# Reshaping a nanobody against molybdopterin synthase

The target was the catalytic subunit of molybdopterin synthase from Opitutae, an enzyme of molybdenum cofactor biosynthesis. The site spanned helices, strands and loops, mixing aromatic side chains with charged ones.

Target sequence: MFLLTEQPIQPPLLKQSLLHHDCGGFASFEGWVRDWNEGRRVQSLLYESFEELALKEGEKVIEEARKRFPIRDVKAVHRTGHLELGEITIWIGVASRHREEAFMACRYAIDAIKARLPIWKKEFYLNGETAWVGCSHCSKLKQKNEATCTQ

Starting nanobody: QVQLVESGGGVVQAGGSLRLSCAASGSGAILLAVAWYRQAPGNVRRLVAAIIFEIGITNYEDSVRGRFTISRDNAENTVSLQMNSLKPEDTAIYYCNVRYGTQTRPGMQESWGQGTQVTVSS

The predicted pose of the binder on its target:
């Protein structure tokens, strides 16, 4: 399941919804709003999406994770709208029988979401300036053996 | 505000091809995505194809996948929709849609083209 929400992400409720008695493994990822990016002090963020496409492509990523890895369940939620420092931008959780497939599927899901989904970020800086920052750099960086988007 | 100029529609026989173009202009705008929508008589407007700028990822509705190609001119703010193997059910008004951001507005903005008629005769 992939969702977009303007509401604060609540990891304990999401994790509880992924509990299965036949699973001994669980892996999750959280993206956070940081106060620093590329030499600037960040005050807050705005996330926007091409919602129809983001939901369609996000569902494909979830389905791919289920097909590629022997996992029991996977959920991903991306926050949209205005976010303050320390808030969760994205949460991914994977339940599986054993830990290895949980880690692999969680990694696959976050990498694919950042590379493929039309979700854009506008940063608001302490000096009153703003900038639109897409996740396209994360995609290109990964393709050239660059492991992460800047935060 | 981003302004759009659409071109390339018309009448074609089934199996034929058409190329639609959408040229965007506007100072201070950061183009995020361009999409083509279509609306047949009596139906809602539906997404046909989209291109996400900076990463170049494209998306297509299932009925046009493999027949239509959306592309960006690298030197210009122009997006084209190449439509091959056209069928009568492709008959519709086609709309260009641009999603963009600015430095001064908090949220993402949209602009729509005027619409271009495509008619595929059997």
């Amino acid at each position: 399941m992939f969702l977009l929400t303007e509401q604060p992400i609540q990891p304990p409720l999401l994790k509880q919804s992924l509990l299965h008695h036949d699973c001994g493994g669980f892996a999750s990822f959280e993206g956070w709003v940081r106060d620093w990016n590329e030499g600037r002090r960040v005050q807050s963020l705005l996330y926007e999406s091409f919602e129809e496409l983001a939901l369609k492509e996000g569902e494909k990523v979830i389905e791919e994770a289920r097909k590629r890895f022997p996992i029991r369940d996977v959920k991903a939620v991306h926050r949209t709208g205005h976010l303050e420092l320390g808030e969760i931008t994205i949460w991914i959780g994977v339940a599986s029988r054993h830990r290895e497939e949980a880690f692999m599927a969680c990694r696959y899901a976050i990498d694919a979401i950042k590379a493929r989904l039309p979700i854009w970020k506008k940063e608001f800086y302490l000096n009153g300036e703003t900038a639109w920052v897409g996740c396209s750099h994360c995609s290109k960086l990964k393709q050239k053996n660059e492991a992460t988007c800047t935060q | 505000q981003v302004q759009l100029v659409e071109s390339g529609g018309g009448v074609v026989q089934a199996g034929g091809s058409l190329r639609l173009s959408c040229a965007a202009s506007g100072s201070g705008a950061i183009l995020l995505a361009v999409a083509w929508y279509r609306q047949a008589p009596g139906n809602v407007r539906r997404l046909v194809a989209a291109i996400i700028f900076e990463i170049g990822i494209t998306n297509y509705e299932d009925s046009v996948r493999g027949r239509f190609t959306i592309s960006r001119d690298n030197a210009e703010n122009t997006v084209s929709l190449q439509m091959n193997s056209l069928k009568p059910e492709d008959t519709a008004i086609y709309y260009c849609n641009v999603r963009y951001g600015t430095q001064t507005r908090p949220g993402m903005q949209e602009s729509w083209g005027q619409g271009t008629q495509v008619t595929v005769s059997s």

Residues are numbered sequentially along each chain, without an antibody numbering scheme. All structures, and all verdicts on whether binding rose, fell or held, came from computation rather than measurement. Each mutant was built on and compared with the template, the best design up to that point.

## 1. Gly101→Val

Gly101→Val in CDR3 was predicted to leave binding about the same. Valine packed against the target's Trp132, which glycine had only grazed. However, the pose shifted and the binder's Ile30 lost that same ring, so the gain may have been merely a trade. The template stayed.

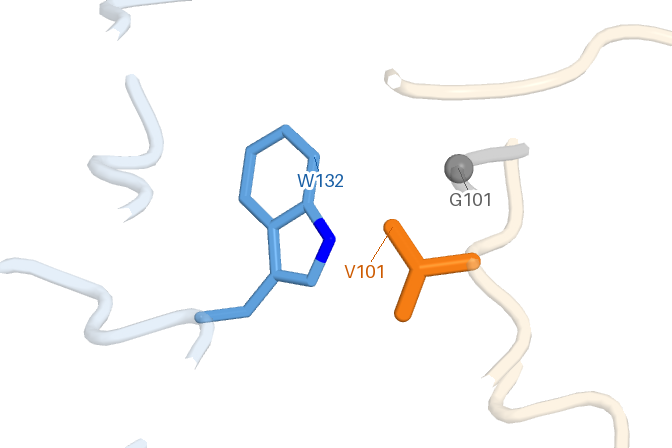
Gly101→Val beside the target's Trp132, with the old side chain in gray, the new in orange and target residues in blue. The close-ups each come from a single predicted structure, whose polar contacts are dashed; the text goes by what most predictions agree on, which may be fewer bonds.

## 2. Ile55→Lys and Thr102→Arg

With Ile55→Lys in CDR2 and Thr102→Arg in CDR3, the mutant was expected to be a stronger binder. Isoleucine had hardly reached the target's Ala115, whereas lysine hydrogen-bonded to the target backbone at Lys114 and Leu117. Carbonyls near a helix end are natural partners for a positive charge. Arg102 kept threonine's backbone bonds to the target's Lys122 and Trp132. Neither substitution was tested alone, and both entered the template.

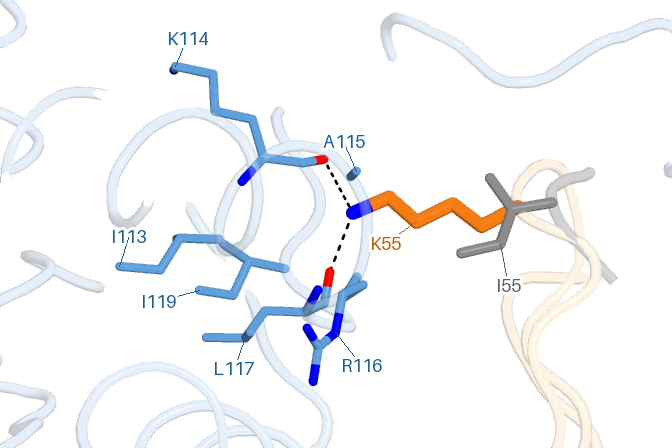
Ile55→Lys near the target's Lys114, Ala115 and Leu117, with the old binder laid onto the new pose.

## 3. Pro106→Ile

Predicted binding hardly moved with Pro106→Ile in CDR3. Both side chains only skimmed the target's Leu46, Lys122, Phe124 and Trp132, although the binder's Arg102 lost its backbone bond to Trp132. Proline was retained.

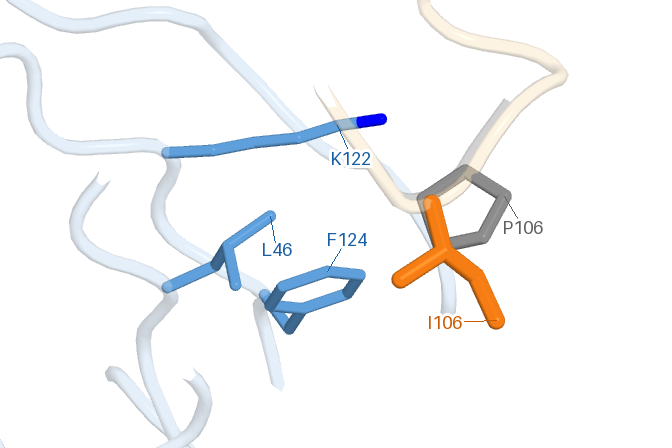
Pro106→Ile beside the target's Leu46, Lys122 and Phe124.

## 4. Leu32→Val and Pro106→Ile

Combining Leu32→Val in CDR1 with Pro106→Ile was predicted to impair binding severely. Val32 still met the target's Trp120 and added Trp132, while Ile106 packed on the target's Phe124 and made a backbone bond to Lys122. The binder's Ile30, however, lost the target's Trp132 and Cys135. Since Ile106 alone had been neutral, the shorter Val32, or its pairing with Ile106, probably unsettled the fit. Neither was kept.

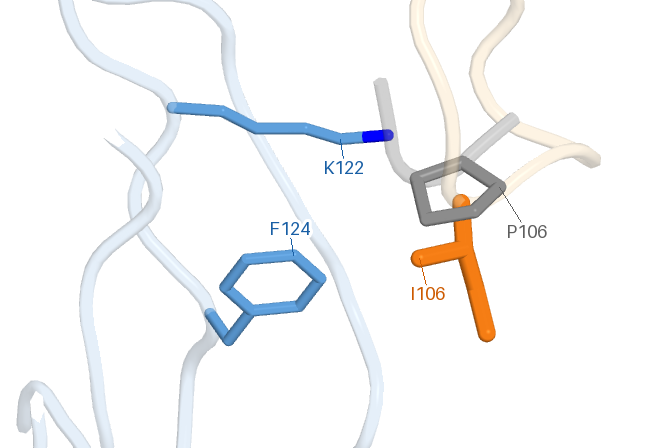
Pro106→Ile, one of the two substitutions, with the target's Lys122 and Phe124.

## 5. Gly26→Val

Gly26→Val in CDR1 gave a mutant expected to bind much like the template. Glycine had brushed the target's Leu141, and valine found no lasting partner. The binder's Val2 and Ala24 also left Leu141, at no evident cost. Glycine stayed.

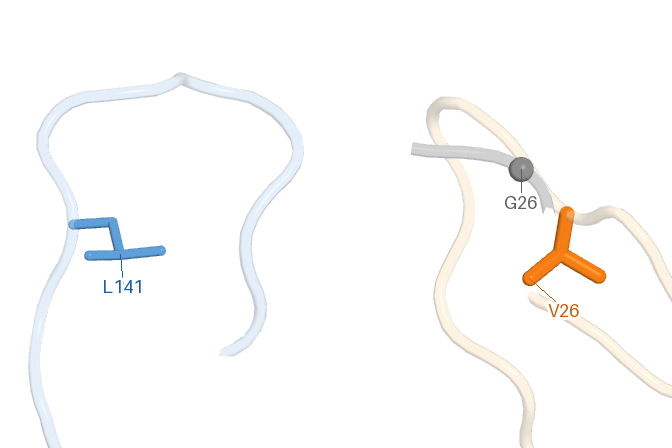
Gly26→Val near the target's Leu141.

## 6. Asn59→Trp

Asn59→Trp in CDR2 was predicted to preserve binding. Asparagine had packed on the target's Leu53; the larger indole also covered Lys56 and Glu57 and hydrogen-bonded to the latter. This helix face evidently had room for bulk without rewarding it, and the substitution was dropped.

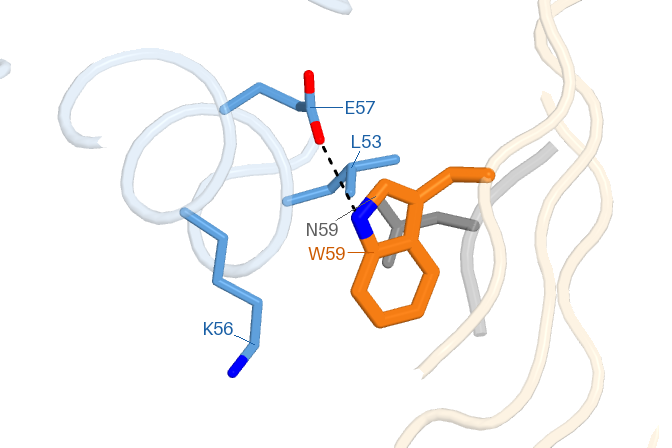
Asn59→Trp against the target's Leu53, Lys56 and Glu57.

## 7. Ile52→Pro

Ile52→Pro in CDR2 was predicted to improve binding. Isoleucine had touched the target's Pro118 and Trp120, and proline kept only Pro118, but its neighbours gained. The binder's Phe53 formed a backbone hydrogen bond to Trp120, and Lys55 now lay against the target's Ile119 and Trp120. The compact, rigid ring may have settled the loop against this strand. This mutant became the template.

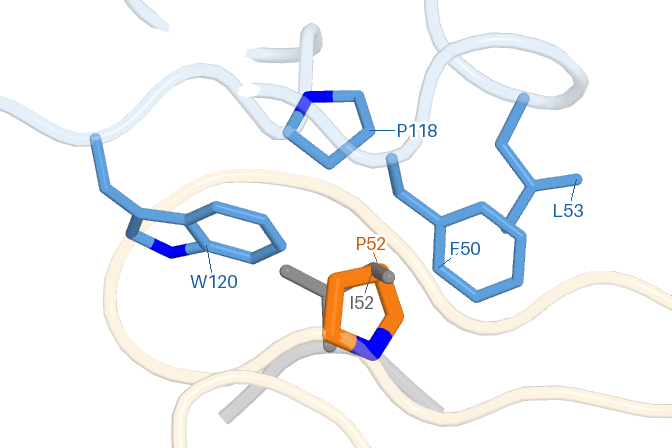
Ile52→Pro among the target's Phe50, Leu53, Pro118 and Trp120.

## 8. Met108→Val

A weaker binder was expected from Met108→Val in CDR3. Methionine had packed on the target's Glu48 and Trp120, with a backbone bond to Glu48. Valine still touched Glu48 but lost the bond and exchanged Trp120 for Trp132. A long, flexible side chain probably fitted this surface better than a short, branched one, and methionine remained.

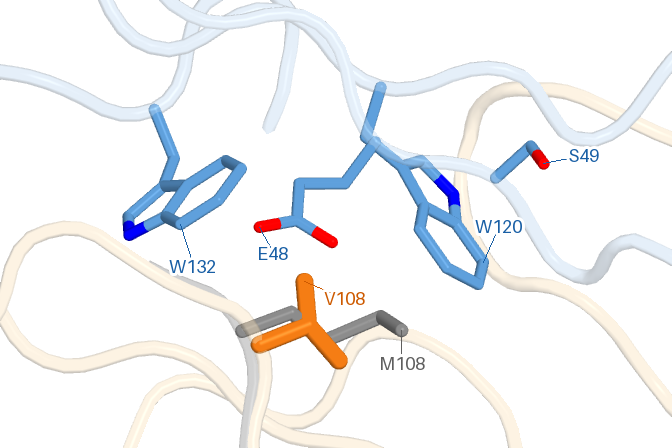
Met108→Val with the target's Glu48, Trp120 and Trp132.

## 9. Gln103→Ala

Gln103→Ala in CDR3 made no real difference to predicted binding. This position held the target's Lys122 and Thr130 through backbone hydrogen bonds, which alanine made too, so the glutamine side chain seemed dispensable. The template was unchanged.

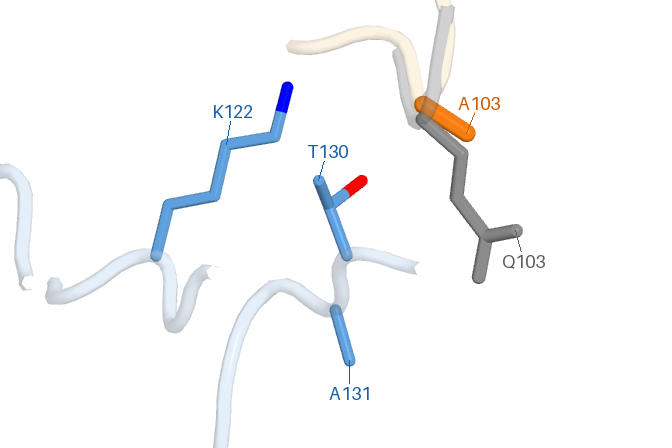
Gln103→Ala beside the target's Lys122 and Thr130.

## 10. Ala50→Ile

The Ala50→Ile mutant, altered in CDR2, was expected to be a far weaker binder. Isoleucine kept alanine's contact with the target's Phe50 and reached Leu53. Around it, the binder's Ala33 lost Phe50, Leu47 lost Leu53, and Pro52 lost the target's Pro118. The extra bulk likely wedged a snug patch apart, and it was rejected.

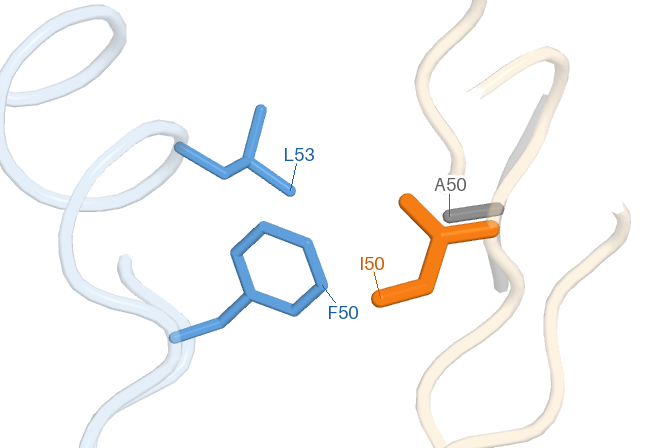
Ala50→Ile facing the target's Phe50 and Leu53.

## 11. Glu54→Trp

Binding was predicted to hold steady with Glu54→Trp in CDR2. Glutamate had packed on the target's Gly134 and Cys135 and hydrogen-bonded to Ser136 and Ser139. Tryptophan gave up the Ser136 bonds but kept the rest and packed on Ser139, perhaps compensating with its broader surface. Glutamate stayed.

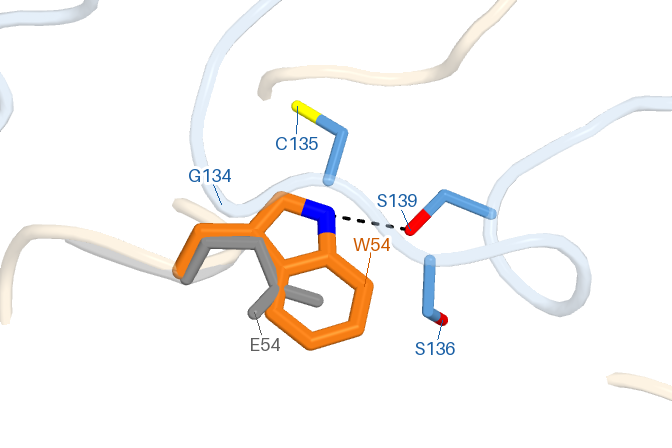
Glu54→Trp along the target's Gly134, Cys135, Ser136 and Ser139.

## 12. Arg99→His and Met108→Val

Together, Arg99→His and Met108→Val in CDR3 were predicted to impair binding. His99 kept arginine's contact with the target's Phe50 and added Trp120. Val108 this time preserved methionine's contacts and added the target's Trp132, but the binder's Phe53 lost its bond to Trp120. Valine had already been unfavorable alone, leaving histidine's share unclear. Both were discarded.

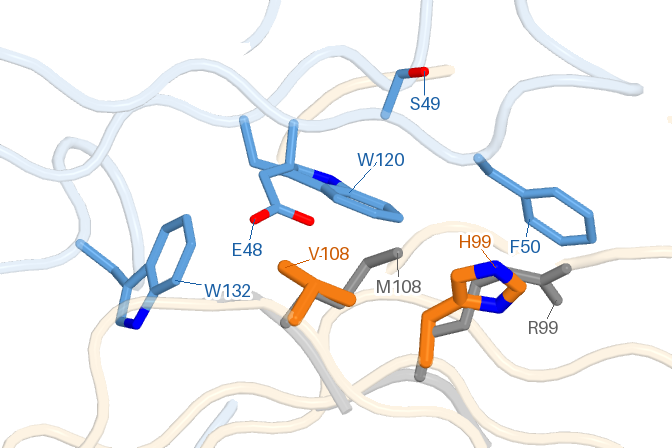
Arg99→His and Met108→Val with the target's Glu48, Phe50, Trp120 and Trp132.

## 13. Ala29→Val and Met108→Val

Pairing Ala29→Val in CDR1 with Met108→Val also gave what was expected to be a weaker binder. Val29 still packed on the target's Leu141 but lost alanine's backbone-to-backbone bond with it. Val108 lost the target's Trp120 and the bond to Glu48, as it had alone, which could account for the decline. The template stood.

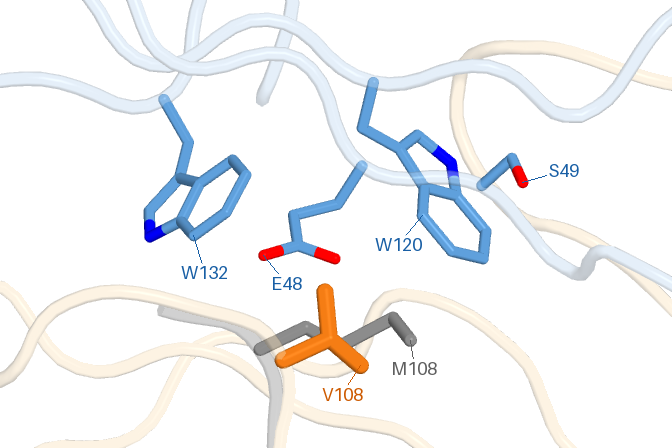
Met108→Val, one of the pair, near the target's Glu48, Trp120 and Trp132.

## 14. Arg99→His and Pro106→Ile

Arg99→His with Pro106→Ile was predicted to impair binding. Position 99 still packed on the target's Phe50, and 106 remained peripheral. The binder's Leu47 lost Phe50, though it had also done so in the neutral first mutant, so the contacts offered no clear explanation. Ile106 had been harmless on an earlier template, casting suspicion on histidine. Neither was adopted.

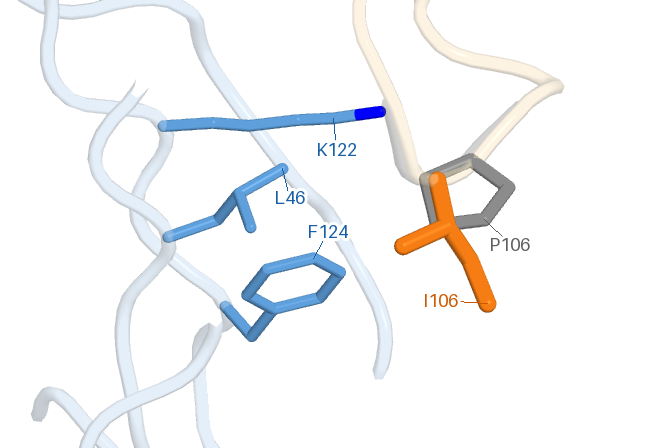
Pro106→Ile, one of the pair, near the target's Leu46, Lys122 and Phe124.

## 15. Ile57→Tyr

With Ile57→Tyr in CDR2, expected binding was essentially unchanged. Tyrosine kept isoleucine's contact with the target's Glu57 and extended to Arg116. Meanwhile the binder's Lys55 slipped off the target's Ile119 and Trp120, possibly cancelling any gain. Isoleucine was kept.

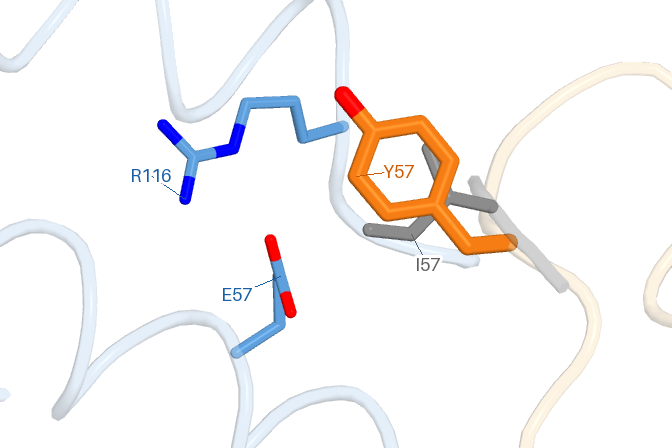
Ile57→Tyr beside the target's Glu57 and Arg116.

## 16. Lys55→Arg

The Lys55→Arg mutant was expected to be neither a stronger nor a weaker binder. Arginine, also long and positively charged, lay against the target's Ile119 and Trp120 as lysine had. The template kept lysine.

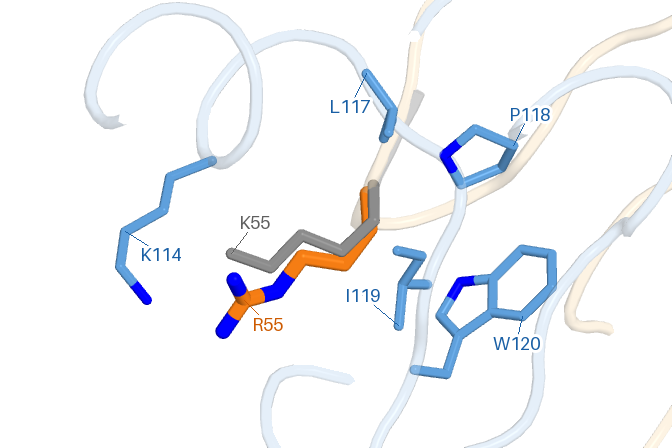
Lys55→Arg near the target's Lys114, Leu117, Ile119 and Trp120.

## 17. Ser27→Ile

Ser27→Ile in CDR1 was predicted to have little effect on binding. Serine had made only glancing contact with the target's Leu141, while isoleucine packed on Gln143. That polar partner probably offered a hydrophobic side chain little, and serine stayed.

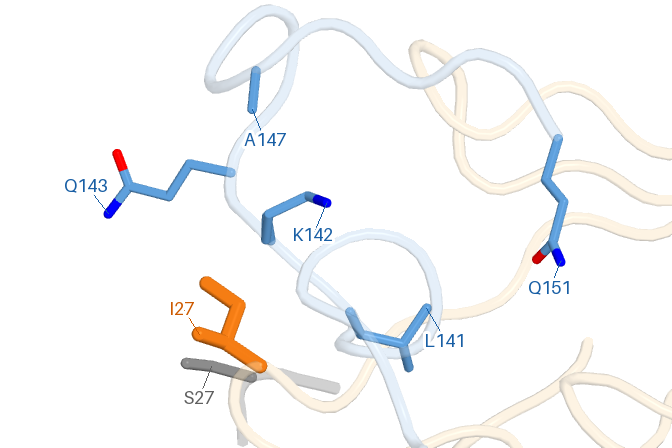
Ser27→Ile near the target's Leu141, Lys142 and Gln143.

## What this target wants

The best design was mutant 7, carrying Ile52→Pro, Ile55→Lys and Thr102→Arg. It was expected to be a far stronger binder than the starting nanobody, and its interface was modelled with confidence.

Final sequence: QVQLVESGGGVVQAGGSLRLSCAASGSGAILLAVAWYRQAPGNVRRLVAAIPFEKGITNYEDSVRGRFTISRDNAENTVSLQMNSLKPEDTAIYYCNVRYGRQTRPGMQESWGQGTQVTVSS

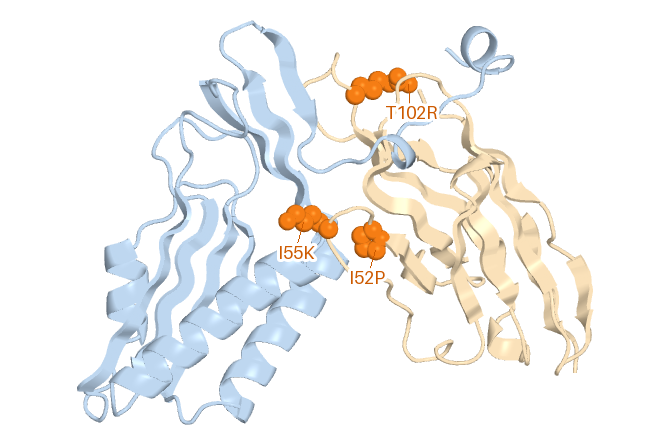
The final complex, with the target in pale blue, the binder in pale orange and side chains that differ from the start as orange spheres.

The predictions favored a close fit around the target's Phe50, Trp120 and Trp132. On the binder, that meant small alanines at 33, 35 and 50, with Leu47 and Arg99, against Phe50. Longer hydrophobic side chains, Leu32 and Met108, suited Trp120, while Ile30 covered Trp132. In CDR2, they favored proline at 52 and accepted either lysine or arginine at 55.

Backbone hydrogen bonds completed the interface, joining CDR3 to the target's Lys122, Thr130 and Trp132, and CDR1 to its Ser139 and Leu141. Larger side chains at binder positions 26, 27, 54, 57, 59 and 101 brought no predicted benefit. The predictions argued most clearly against isoleucine at 50 and valine at 108 and, from paired substitutions only, against valine at 32 and histidine at 99.